Researcher: The target is RNA 2',3'-cyclic phosphodiesterase, and the site is a patch of strands and loops rich in basic and aromatic residues.

The target sequence is: MRCFVAINLPEEVKENVKKIVASIPENGIKKVAPENLHLTLKFLGEIGEKVIRKVENKLSEIKFNKFSVELKDIGFFPNRNFVRVVWVGIGEGREEIEELQKKIDEKLNELFKKEENFEPHLTIARIKFLRDRKIIQKLEKIKFEDCFEVESFELMESILQKDGPRYKVIKSFRCI

The starting binder, a nanobody, is: EVQLVESGGGLVQAGGSLRLSCVASGIGASTDDMAWYRQPPGNERDWVATIDDDSTYYADSVKGRFTVSRDNAKNTLYLQMNSLEPEDTATYYCWDFDNDIWGQGTLVTVSS

Structure prediction before any mutation:
Amino acid sequence: MRCFVAINLPEEVKENVKKIVASIPENGIKKVAPENLHLTLKFLGEIGEKVIRKVENKLSEIKFNKFSVELKDIGFFPNRNFVRVVWVGIGEGREEIEELQKKIDEKLNELFKKEENFEPHLTIARIKFLRDRKIIQKLEKIKFEDCFEVESFELMESILQKDGPRYKVIKSFRCI
Amino acid sequence: EVQLVESGGGLVQAGGSLRLSCVASGIGASTDDMAWYRQPPGNERDWVATIDDDSTYYADSVKGRFTVSRDNAKNTLYLQMNSLEPEDTATYYCWDFDNDIWGQGTLVTVSS
Repeated sequence: MRCFVAINLPEEVKENVKKIVASIPENGIKKVAPENLHLTLKFLGEIGEKVIRKVENKLSEIKFNKFSVELKDIGFFPNRNFVRVVWVGIGEGREEIEELQKKIDEKLNELFKKEENFEPHLTIARIKFLRDRKIIQKLEKIKFEDCFEVESFELMESILQKDGPRYKVIKSFRCI
Repeated sequence: EVQLVESGGGLVQAGGSLRLSCVASGIGASTDDMAWYRQPPGNERDWVATIDDDSTYYADSVKGRFTVSRDNAKNTLYLQMNSLEPEDTATYYCWDFDNDIWGQGTLVTVSS
């Protein structure tokens, strides 16, 4: 079972991000479906049922307070000259996401290596190939801002289907 | 996890041909949605060719000279490179789109 840990978005925020995604052409670009929008905290890879139960138990021990997150601006990984991922950045709430991610890394360290160079972001598209780099210039000019409260994080399953991945919540872990 | 291993690189004269292979292995390995990229010395990785279930796509600089193909039974992606030019000199990488995994690369040097 392919698993990851993430913060999910409210439906209103997904609708606002959808408007940005609509401006991205589809030739060589795989757009993230609105229902799949999330902030990844840790990728777990392919794991079995016994490991999933251990992960659930360890994640349930994490305590955190709710916090606000600001979604802000457009960025690219690894960089604007070689784009594989288009993302929306994090303004306010970045430190809180990093702290939560650190707790997850520490709790799961017996099972998984810690993330190196963790960068909080919201992936909105992945690039298969680019014929025309003008799209990068257009995307850089987009001004986008939105806010939401983080009251939980989730253990997620990724199921690959014909039309792309589908994500399911295995378990939700609420704030104190 | 999924691993990709490229092979078939080497030194070739301008006008020559090479065939690169990329073997995918490990749990979840497939050749469904894969690509070839290349990194010329001192430059970023550039897209070369993509294959998905139904279609192949090529960068303008290689169109008509390079052919991407696959053997699903062997989980192997191929790049047939014909009419090679010195500008094709690069490290060639295969890339699994769904798993976001790269191979280690294989060096192709085209001499004039």

Modeller: None of these binders has been made or assayed; structures and outcomes alike are computed. Numbering runs sequentially along each chain, without an antibody scheme. Each variant edits the best binder so far, the template, and is compared with it.

Researcher: Binder Asn99, in CDR3, grazes target Arg2. Would Asn99→Asp hurt the binder's grip?

Modeller: No, predicted binding holds steady, and the template stays. Aspartate also only grazes Arg2, probably too loosely for its charge to matter.

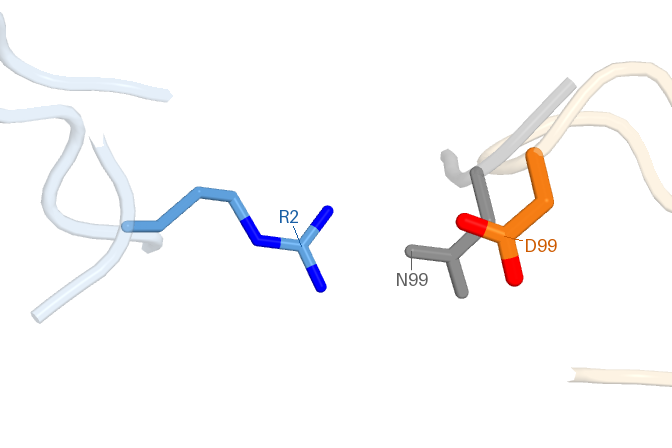
Asn99→Asp near target Arg2, with the old side chain gray, the new one orange and target residues blue. These views use one predicted model apiece and draw its polar contacts as dashes; the description keeps to bonds found in a majority of the models.

Researcher: Thr50, in CDR2, rests against target Phe129. Is Thr50→Val likely to gain or lose affinity?

Modeller: It is predicted to gain, and becomes the template. Valine keeps that contact, and binder Trp47 adds a hydrogen bond to target Leu130's backbone. A methyl in place of a hydroxyl plausibly suits the nonpolar ring.

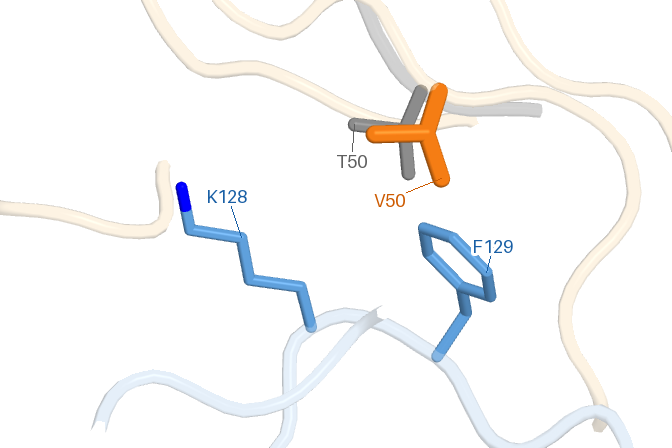
Thr50→Val beside target Lys128 and Phe129.

Researcher: Asp52, in CDR2, forms a salt bridge with target Lys128. Does Asp52→Pro make a weaker binder?

Modeller: Yes, weaker in the prediction. Proline makes no lasting contact, and binder Tyr37 loses target Arg84. New contacts, from binder Asp100 and Trp102 to Arg84 and binder Glu44 to target Phe82, apparently cannot compensate. Lost charge or altered loop shape could be responsible.

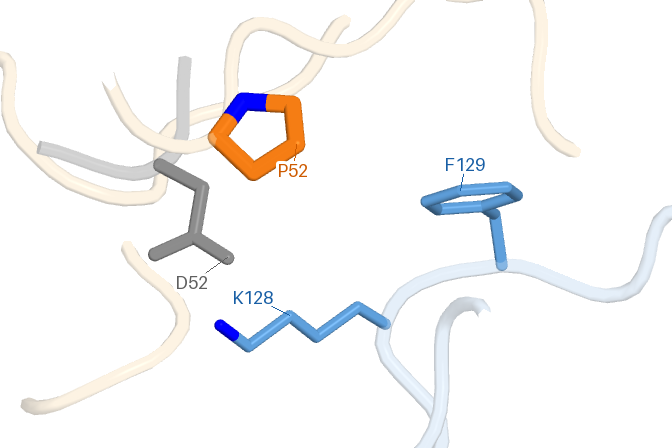
Asp52→Pro beside target Lys128 and Phe129.

Researcher: In CDR2, Tyr57 leans on target Phe129 and Tyr58 brushes target Arg131. In CDR3, Phe97 nestles against target Lys30, Arg126 and Lys128, its backbone hydrogen-bonding to Arg126, which binder Asp98 skims. How does combining Tyr57→Asp, Tyr58→Arg, Phe97→Asp and Asp98→Asn compare with the template?

Modeller: Its predicted affinity falls far short, and no reliable binding arrangement emerges. Removing three aromatic rings may cost packing, but no single edit can be blamed.

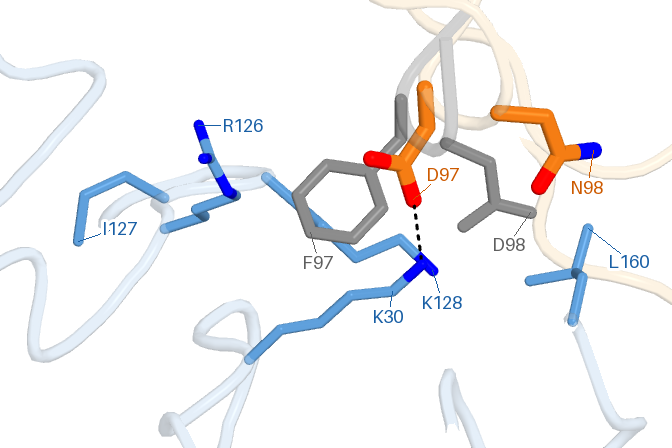
Phe97→Asp and Asp98→Asn with target Lys30, Arg126, Ile127, Lys128 and Leu160.

Researcher: Thr31, in CDR1, has no stable contact, and Asp100, in CDR3, grazes target Arg126. Would Thr31→Phe and Asp100→Glu, together with Tyr57→Lys and Phe97→Trp, hurt the grip?

Modeller: Yes, predicted binding weakens greatly. The binder cannot be placed with confidence, so contacts offer no explanation.

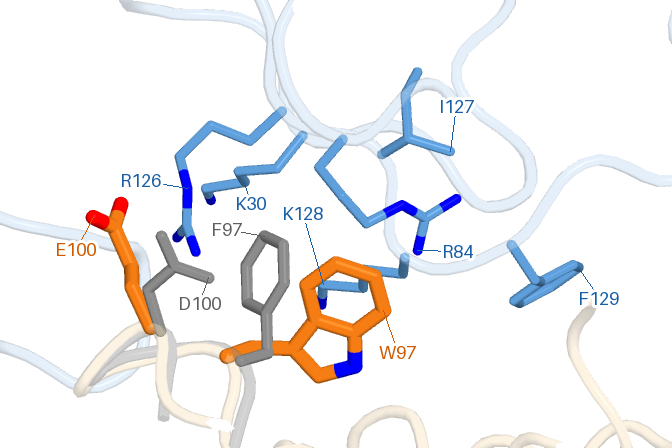
Phe97→Trp and Asp100→Glu, laid onto the template's pose, with target Lys30, Arg84 and Arg126 through Phe129.

Researcher: Asp33, in CDR1, pairs with target Lys128, and Val50 touches target Phe129. Assess whether Asp33→Phe, Val50→Thr, Tyr57→Lys and Phe97→Trp together gain or lose affinity.

Modeller: They are expected to lose heavily, and give no dependable complex. Removing an acid and adding a base may suit this positive patch poorly, though the edits cannot be separated.

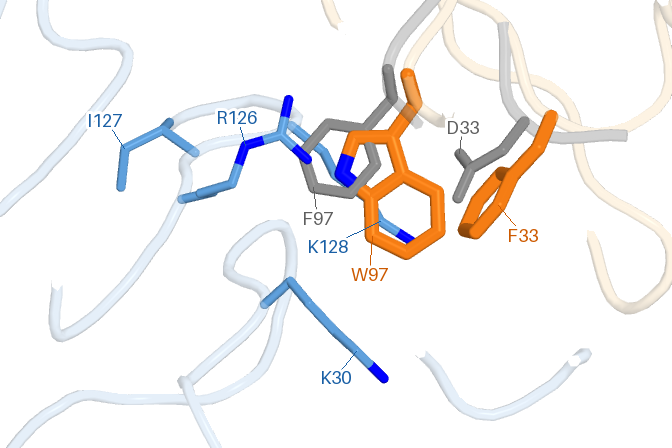
Phe97→Trp and Asp33→Phe, laid onto the template's pose, with target Lys30, Arg126, Ile127 and Lys128.

Researcher: Does Phe97→Glu alone, replacing the ring against target Lys30, Arg126 and Lys128, make a weaker binder?

Modeller: Yes, far weaker as modelled. Glutamate forms salt bridges with both lysines but loses Arg126, while binder Trp47 comes off target Arg131. Charge pairing apparently cannot replace a ring lying along those side chains' hydrocarbon stems.

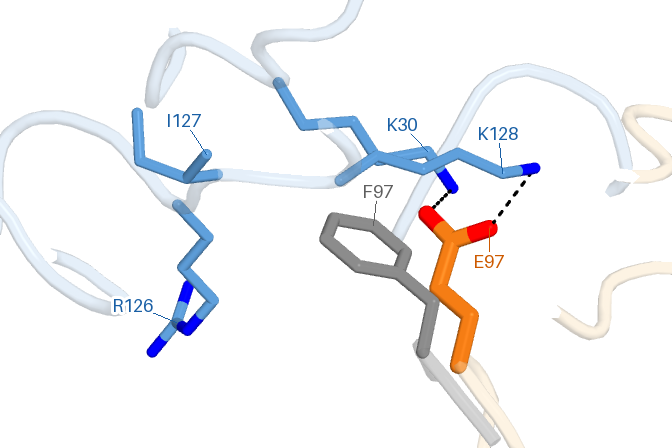
Phe97→Glu among target Lys30, Arg126, Ile127 and Lys128.

Researcher: Ser30 and Thr31, in CDR1, lack steady contacts; Tyr57 meets target Phe129, and Asp98 skims target Arg126. How does a variant with Ser30→Asn, Thr31→Leu, Tyr57→Asp and Asp98→Pro compare?

Modeller: It outperforms the template in predicted affinity, so all four edits carry forward. Asp57 forms a salt bridge with target Arg131, while Asn30 and Leu31 stay unengaged and Pro98 remains marginal. Binder Val50 now packs against target Lys128, Ile51's backbone hydrogen-bonds to that lysine, and Asp52 loses its bridge to it. Phe97 also reaches target Ile127. The new charge pair and snugger fit may both help, but no edit is isolated.

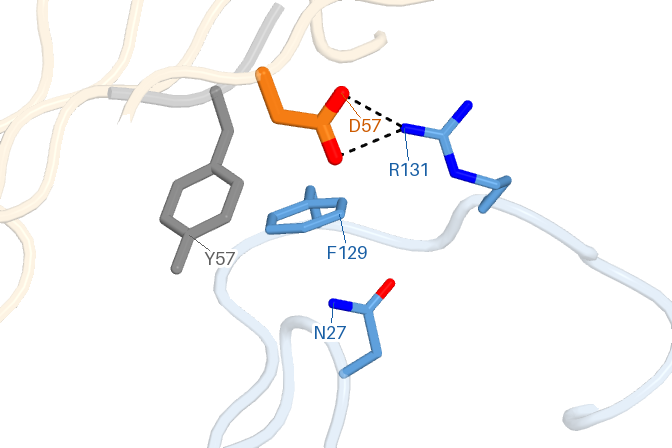
Tyr57→Asp with target Asn27, Phe129 and Arg131.

Researcher: Phe97 now contacts target Lys30, Arg126, Ile127 and Lys128. Would Phe97→Trp hurt the grip?

Modeller: Yes, computed binding drops sharply. Tryptophan touches the same residues, but trades the backbone hydrogen bond with Arg126 for a bond to Ile127's backbone. The larger ring may shift the loop.

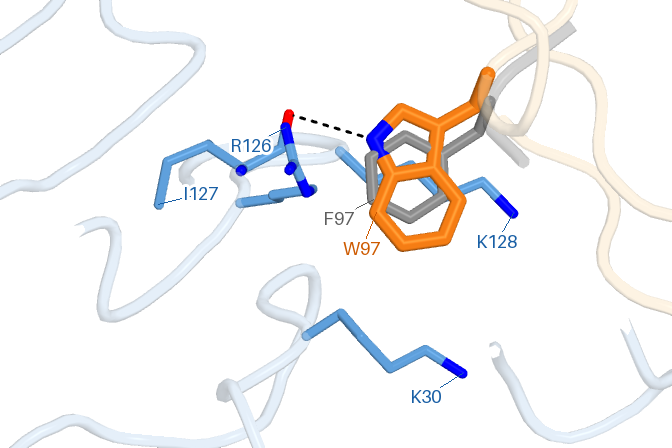
Phe97→Trp among target Lys30, Arg126, Ile127 and Lys128.

Researcher: Tyr58 brushes target Arg131. Is Tyr58→Asn likely to gain or lose affinity?

Modeller: Likely neither; predicted affinity holds, and the template keeps tyrosine. Asparagine makes the same glancing contact, suggesting the ring contributes little.

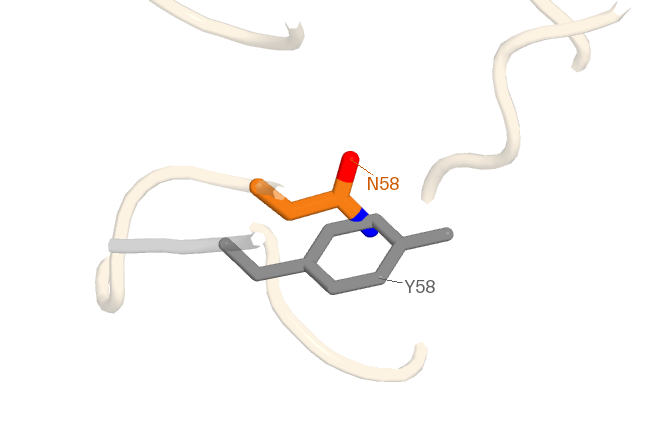
Tyr58→Asn, with no target residue close enough to draw.

Researcher: Asp33 pairs with target Lys128, which its CDR1 neighbour Met34 grazes, and Val50 touches target Lys128 and Phe129. Do Asp33→Tyr, Met34→Glu and Val50→Trp, with Phe97→Tyr, make a weaker binder?

Modeller: Yes, far weaker by prediction, with no trustworthy pose. Crowding around Lys128 and losing its acidic partner are possible causes.

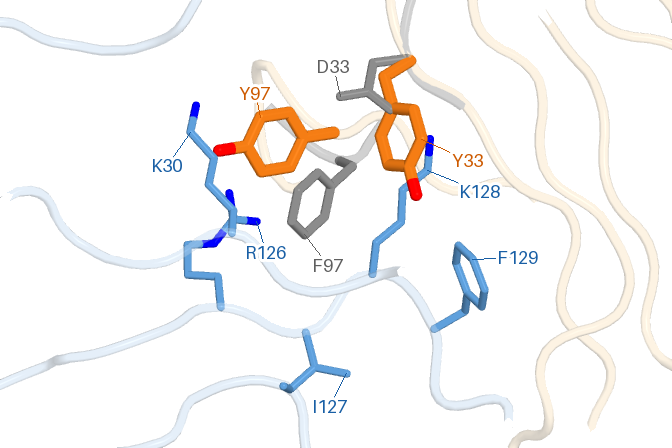
Phe97→Tyr and Asp33→Tyr, laid onto the template's pose, with target Lys30 and Arg126 through Phe129.

Researcher: Phe97 holds target Arg126 through both ring and backbone. How does Phe97→Pro compare with the template?

Modeller: It falls far short in predicted affinity, and its placement is uncertain. Proline removes the aromatic ring and constrains the backbone, potentially spoiling both interactions.

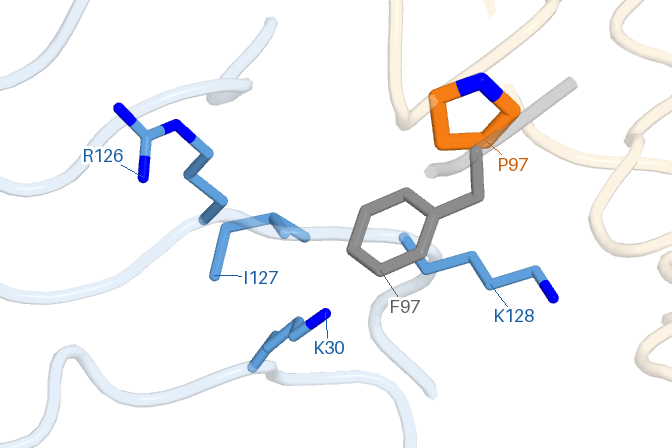
Phe97→Pro with target Lys30, Arg126, Ile127 and Lys128.

Researcher: Val50 touches target Lys128 and Phe129, Asp57 pairs with target Arg131, and Pro98 skims target Arg126; Asp53, in CDR2, has no steady partner. Would Val50→Thr, Asp53→Gly, Asp57→Tyr and Pro98→Asp hurt the grip?

Modeller: Yes, modelled binding weakens. Thr50 and Tyr57 rest on Phe129 and binder Asp52 regains Lys128, but position 57's salt bridge goes. So do the hydrogen bonds from binder Trp47 and Ile51 to target Leu130 and Lys128. Those losses probably outweigh the gains.

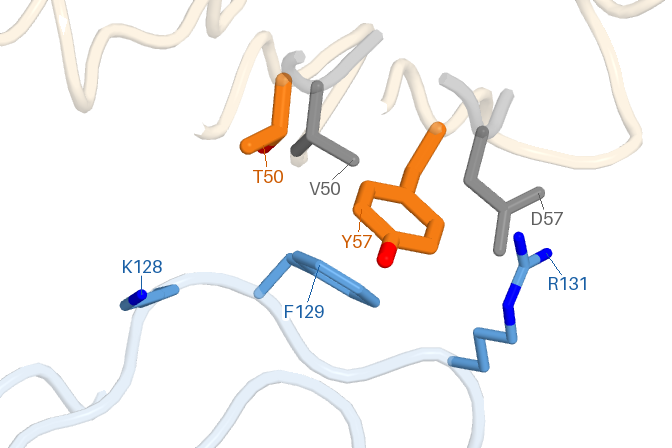
Val50→Thr and Asp57→Tyr with target Lys128, Phe129 and Arg131.

Researcher: Phe97's ring lies against target Lys30 and Arg126 through Lys128. Assess whether Phe97→Tyr gains or loses affinity.

Modeller: A large loss is predicted, with no convincing complex. The added hydroxyl may lack room or a partner, though no contacts confirm that.

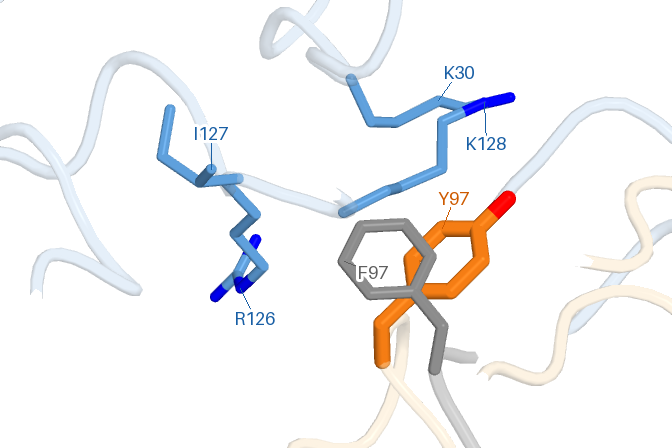
Phe97→Tyr with target Lys30, Arg126, Ile127 and Lys128.

Researcher: Does Phe97→Asp alone, among those same target residues, make a weaker binder?

Modeller: Yes, much weaker as computed. Aspartate bridges to target Lys30 and Lys128 but loses Arg126 and Ile127. Binder Asp52 regains Lys128, while Val50 and Ile51 let go of it. Again, packing seems to outweigh charge here.

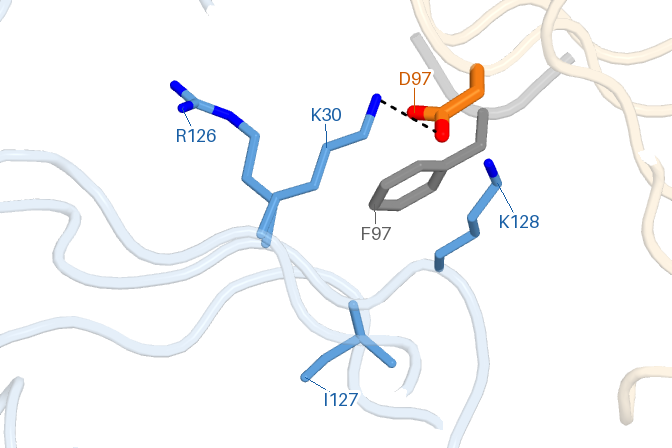
Phe97→Asp among target Lys30, Arg126, Ile127 and Lys128.

Researcher: In the template, Asp52 just grazes target Lys128. How does Asp52→Glu compare?

Modeller: It falls far short in predicted binding, without a reliable pose. So faint a contact does not explain this; the longer side chain might disturb CDR2.

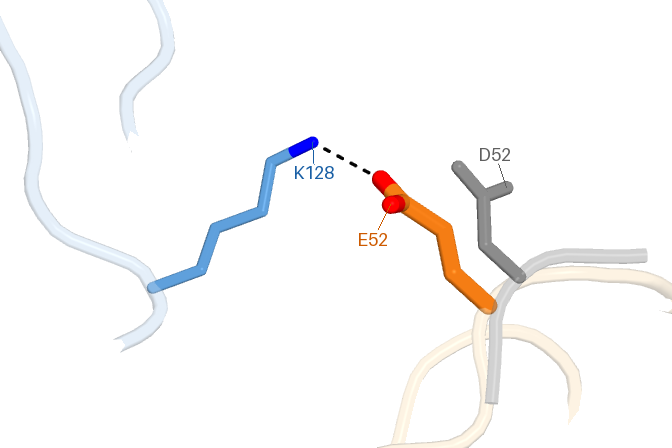
Asp52→Glu beside target Lys128.

Researcher: Which design is best overall?

Modeller: The one carrying Ser30→Asn, Thr31→Leu, Thr50→Val, Tyr57→Asp and Asp98→Pro. It is predicted to bind far better than the start, with moderate confidence in its interface.

Its sequence is: EVQLVESGGGLVQAGGSLRLSCVASGIGANLDDMAWYRQPPGNERDWVAVIDDDSTDYADSVKGRFTVSRDNAKNTLYLQMNSLEPEDTATYYCWDFPNDIWGQGTLVTVSS

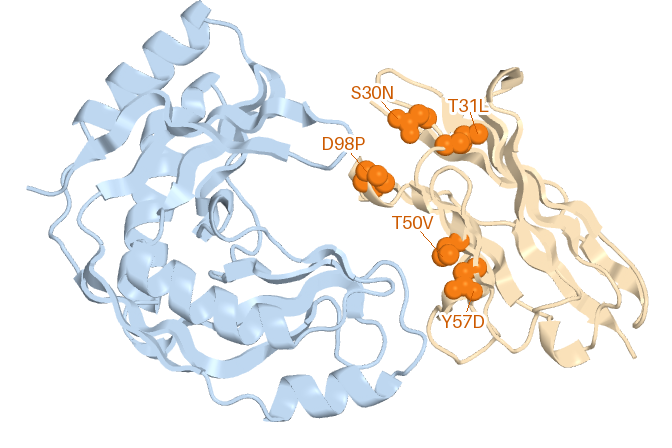
The final complex, with the target pale blue, the binder pale orange and side chains that differ from the start as orange spheres.

Researcher: What does this target want from a binder?

Modeller: The predictions favor phenylalanine at binder position 97, against target Lys30 and Arg126 through Lys128, and a small nonpolar valine at 50, against target Lys128 and Phe129. They favor acids in particular places: Asp33 facing target Lys128, and Asp57 and Asp60 facing target Arg131.

Unedited binder residues complete the modelled interface: Trp47 on target Phe129 and Arg131, Trp95 on target Arg84 and Lys128, and Tyr37, Glu44, Arg45 and Trp102 around target Phe82.

The predictions argue against proline or glutamate at binder position 52, and against replacing Phe97 with proline, a larger aromatic or an acid, even one that forms salt bridges.